Minibinder substitutions against ribosomal protein L11 methylase

An asparagine on a helix of the target, bacterial ribosomal protein L11 methylase, offers hydrogen bonds beside a hydrophobic patch and an open strand edge. All structures and changes in binding described here are predictions, not measurements.

Target sequence: MRDTAVDWEKLAKDNAYWAVLTEDRFRDKLDDAALDAFFASGEENVGGFLRLFSTTFPDVASPFETVIDFGCGAGRLLIPMARLSGAAYGIDIAPTMRELAAENAERRGVGVECVDTPEALVRRGVRADWVNSYIVLQHIEPRRGYFLINDLLQCVKPGGFATLHIPVFKTSDRTDYLNDRVRYFRNDSYYSETVYIDRDKYDHPDIQMFDYDANTVLALFHKNEMTDVRIVHDGASTGIHAYFFVGRRGR

Starting binder: MDDDDDYRMMRVRIIHGDLEVTAYYVFSDDDDDHYVKMLEIKDKDGDIRRVYVNIRNLNRLLYLILKI

That asparagine is N215. The binder's first strand pairs with target T227 to H233, and its second helix lies against target V168, F169 and A214. Below, residues numbered up to 68 are the binder's and higher ones the target's. Each variant is made from the baseline, the best design so far.

The first variant combines R56->N, N59->M and Y63->R. Loop residue R56 hydrogen-bonds through its backbone to N215. In the second helix, N59 bonds to the backbone of V168, Y212 and A214, and Y63 rests on F169 and T171. The variant scores far below the baseline. M59 touches V168 and F169 without those bonds, N56 only grazes N215, and R63 finds no stable partner. Lost hydrogen bonds and looser helix packing probably both contribute.

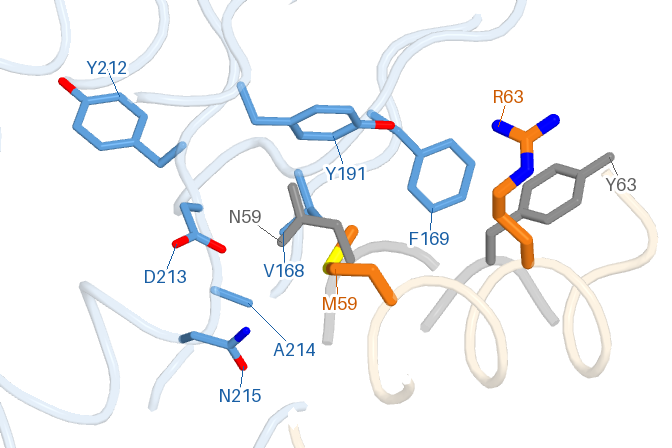
N59->M and Y63->R near target V168, F169 and A214, with old side chains gray, new ones orange and target residues blue. Dashes in these pictures mark polar contacts in a single prediction; only those that persist from model to model count as bonds in the text.

L58->M changes a second-helix residue lying against A214 and L218. Predicted affinity rises, and this becomes the baseline. M58 keeps both contacts and adds packing and a backbone hydrogen bond with N215, perhaps because unbranched methionine adapts better to the target helix.

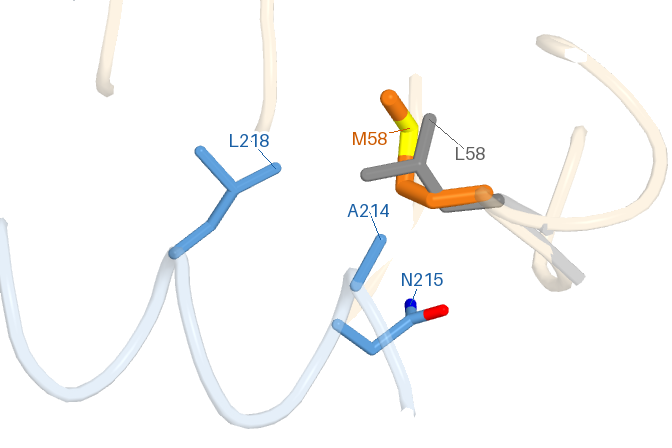
L58->M with target A214, N215 and L218.

M9->V alters a first-strand residue that only brushes H222 and T227. It scores level with the baseline and is not kept. Valine just reaches T227, suggesting a peripheral position.

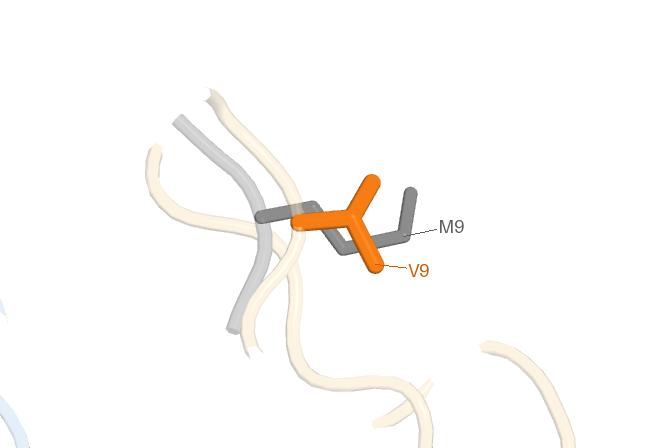
M9->V, with no target residue near enough to draw.

H16->D, F27->V and L66->S come together. In the baseline, strand residue H16 grazes H233, loop residue F27 covers L218, A219 and H222, and helix residue L66 meets F169 and H241. The variant is predicted to bind better, and all three carry forward. D16 packs against H233 and hydrogen-bonds to it, while L62 gains contact with I231 and a backbone bond to Y243. These gains may outweigh the reduced reach of V27 and S66 and the loss of Y7's bond to H222 and M10's contact with F221, but no single substitution can be credited.

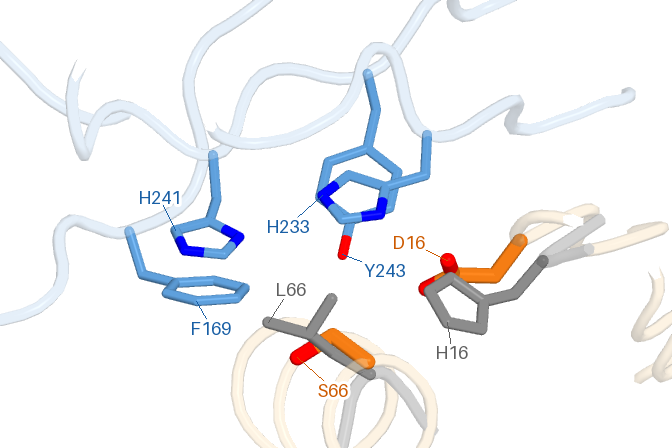
L66->S and H16->D with target F169, H233, H241 and Y243.

M10->Y is paired with Y63->M. First-strand M10 sits among L218, H222, T227 and V229, while Y63 touches F169. Predicted affinity falls sharply, and no reliable bound arrangement emerges. Tyrosine may be too bulky for the methionine's niche, though losing the ring at 63 could also matter.

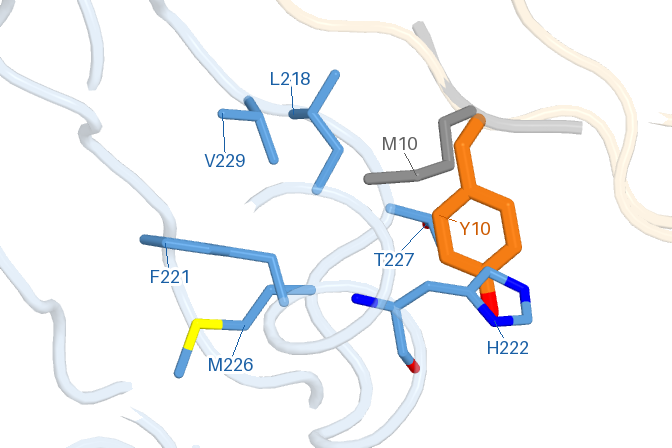
M10->Y laid onto the earlier design's pose, among target L218, H222, T227 and V229.

D16->E lengthens the side chain that bonds to H233. Predicted binding is essentially unchanged, so D16 stays. Glutamate makes the same contacts, suggesting that either carboxylate suits this histidine.

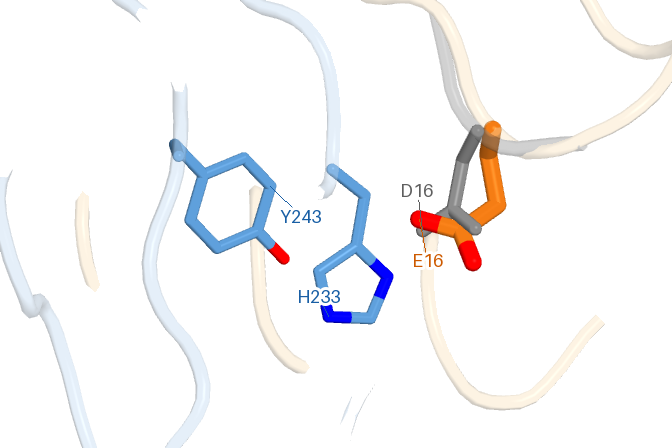
D16->E with target H233 and Y243.

Y25->F and N57->S alter a second-strand tyrosine that bonds to N215 and touches L218, and a loop residue that skims N215. The pair is computed to be favorable and joins the baseline. F25 lies against N215 and L218, so the hydroxyl appears dispensable, while S57 remains marginal. Y7 regains its bond to H222, Y63 meets T171, and H34 packs against N215 as M58 ceases to. The benefit may come from this wider resettling.

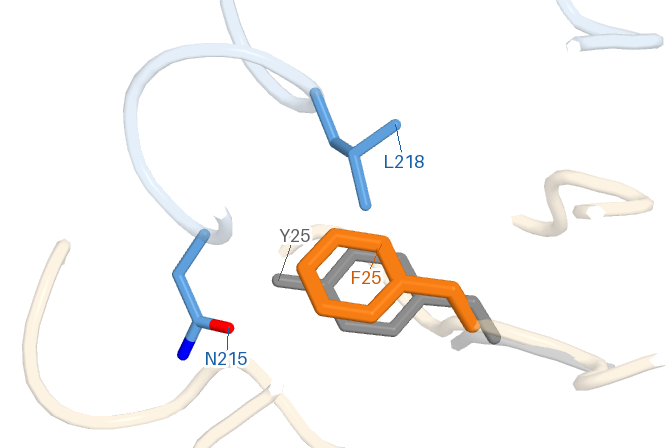
Y25->F with target N215 and L218.

M10->L and N59->F replace the methionine beside L218 and the asparagine that bonds to the target backbone. The variant is predicted to bind far worse. It cannot be placed with confidence, plausibly because phenylalanine adds bulk and has no amide to make those bonds.

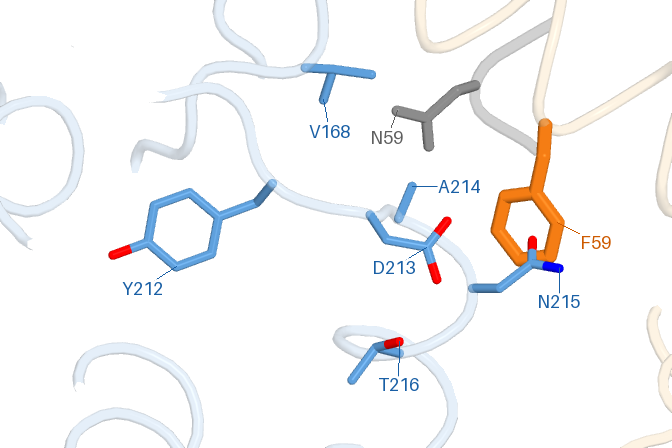
N59->F laid onto the earlier design's pose, near target V168, Y212 and A214.

R8->N, D29->E and R60->Y involve a first-helix arginine that brushes H222 and two residues with no lasting target contact. The score stays about the same, and none is adopted. The replacements are just as detached, which probably explains the tie.

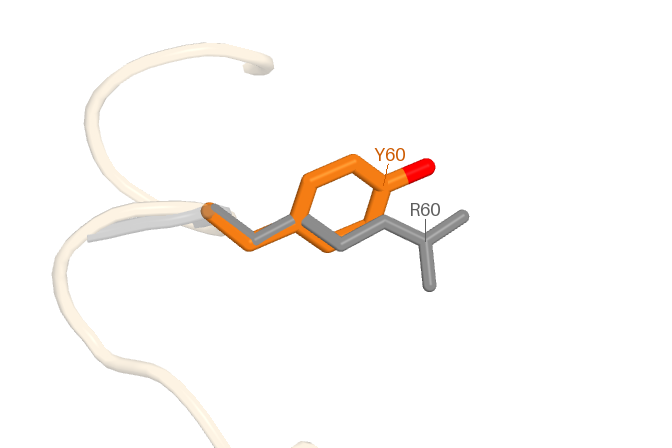
R60->Y, with no target residue near enough to draw.

M1->F changes the binder's N-terminus, which has no stable hold on the target. The substitution is computed to be neutral and is dropped. Phenylalanine finds no partner either.

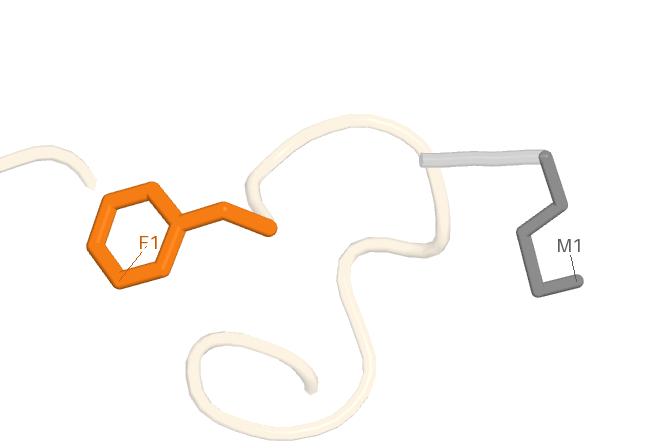
M1->F, with the old binder laid onto the new pose and no target residue in drawing range.

V27->Y and N59->W replace a loop valine touching A219 and H222 and the asparagine bonded to V168, Y212 and A214. The result is computed to be strongly unfavorable, with no dependable pose. Tryptophan probably cannot reproduce asparagine's bonding in that space, although the tyrosine may share the blame.

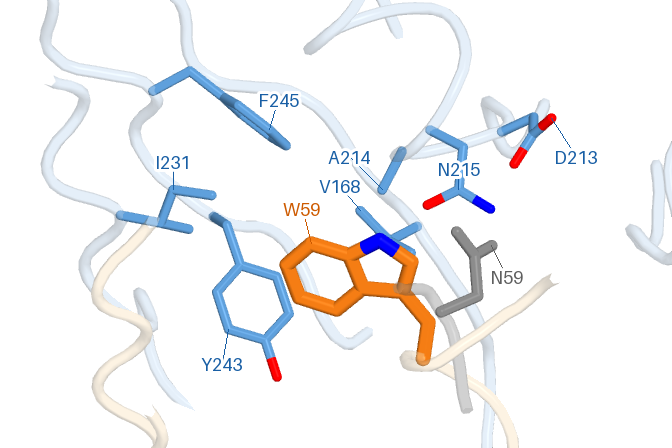
N59->W near target V168, A214, I231 and Y243.

M10->L and I14->F both lie in the first strand, where M10 contacts L218, H222, T227 and V229 and I14 scarcely reaches I231. The variant scores below the baseline. L10 keeps the same neighbors and F14 leans on I231, but I15 and D16 lose their bonds to H233. Disturbed pairing at the strand's end is a likely cost, and either substitution could cause it.

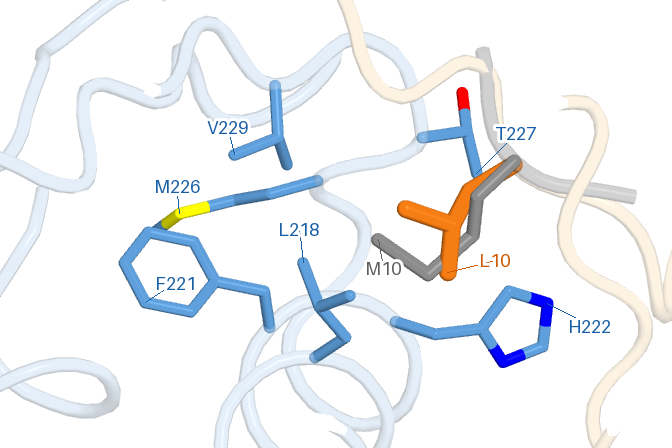
M10->L among target L218, H222, T227 and V229.

R11->K, R13->I and D31->K are made together. Both arginines pair with the target strand through their backbones and lie near the like-charged R230, and R11 forms a salt bridge with D228. Loop residue D31 has no regular partner. Predicted affinity holds steady, and the baseline stands. I13 preserves the pairing, whereas K11 loses both pairing and salt bridge. New packing by V12 on V229 and M58 on I231 may compensate.

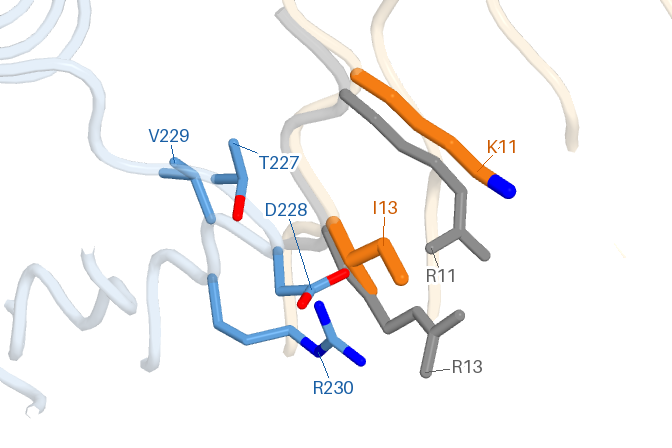
R13->I and R11->K along target T227 to R230.

Y7->F, R13->M and I14->K affect a first-helix residue whose backbone bonds to H222, the arginine against R230, and the isoleucine near I231. The variant scores far below the baseline and has no trustworthy pose, so contacts cannot explain the drop. One possibility is that lysine at a formerly hydrophobic position unsettles the strand.

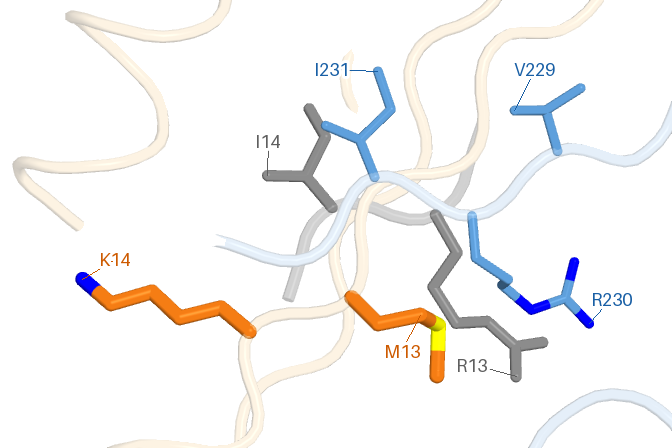
R13->M and I14->K laid onto the earlier design's pose, beside target V229, R230 and I231.

R13->I alone removes the positive charge lying against R230. It is predicted to bind about equally well and is not retained. Isoleucine still touches R230 and keeps the backbone bonds to V229 and I231, which suggests the charge repulsion costs little.

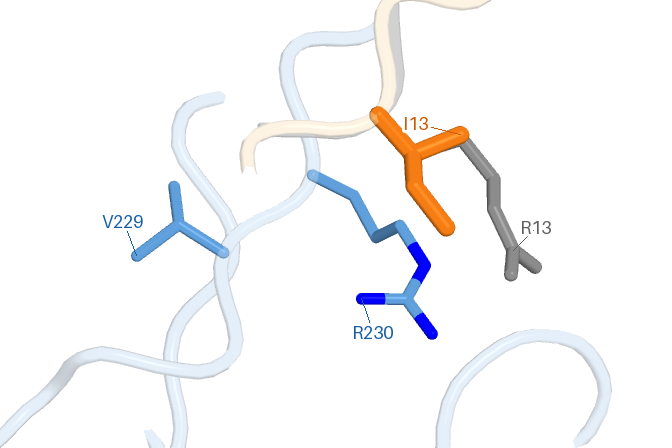
R13->I with target V229 and R230.

R11->K and R60->Y replace the salt-bridge partner of D228 and an unengaged helix residue. The pair scores on a par with the baseline, which remains. K11 only skims T227, D228 and V229, while Y60 reaches S189 and Y190. These effects may cancel, or both may be small.

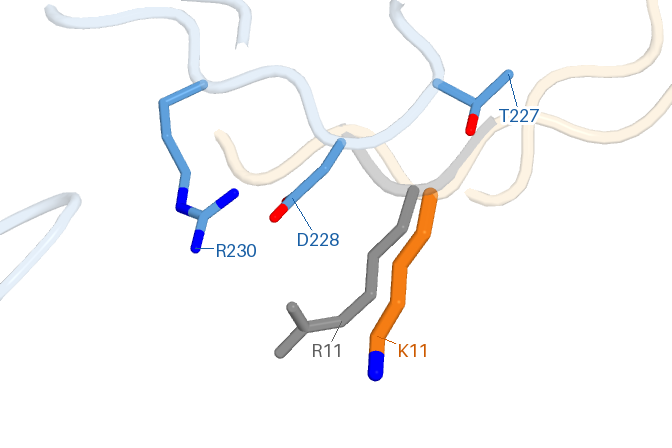
R11->K with target T227, D228 and R230.

Y7->P changes the first-helix residue bonded to H222. Predicted affinity hardly moves, and Y7 stays. Proline keeps the bond, presumably because it is made by the backbone.

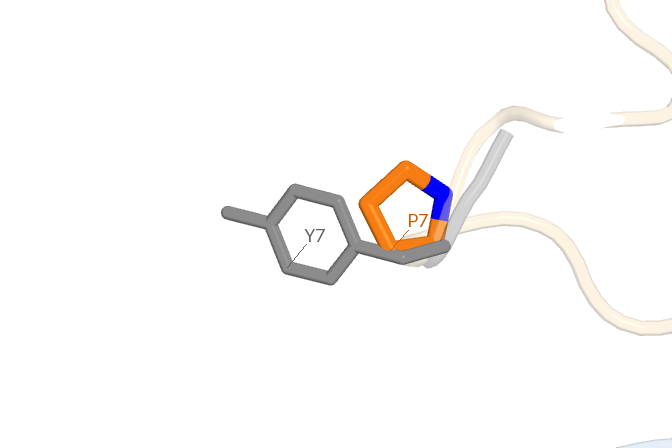
Y7->P, with no target residue near enough to draw.

The best design carries H16->D, Y25->F, F27->V, N57->S, L58->M and L66->S. It is predicted to bind far better than the start, with a confidently modelled interface.

Final sequence: MDDDDDYRMMRVRIIDGDLEVTAYFVVSDDDDDHYVKMLEIKDKDGDIRRVYVNIRSMNRLLYLISKI

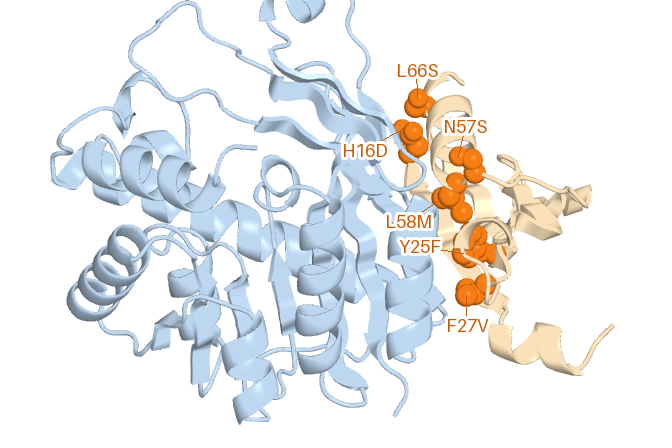
The final complex, with the target pale blue, the binder pale orange and side chains that differ from the start as orange spheres.

The predictions favor a binder that pairs residues 11 to 15 with the target's strand edge and follows them with aspartate or glutamate at 16, facing H233. Against the target helix around N215 and L218, they favor methionine at 58 and support hydrophobic M10, V12, F25 and V27. In the second helix, they favor a small amide at 59 that bonds to the target backbone, with L62 against V168 and Y243 and Y63 against F169. Positions 1, 7, 8, 9, 11, 13, 29, 31 and 60 each accept a change without predicted gain. Large hydrophobic residues at 59 and replacements of M10, I14 or Y63 look best avoided: every variant containing one scores lower, although none was tested alone.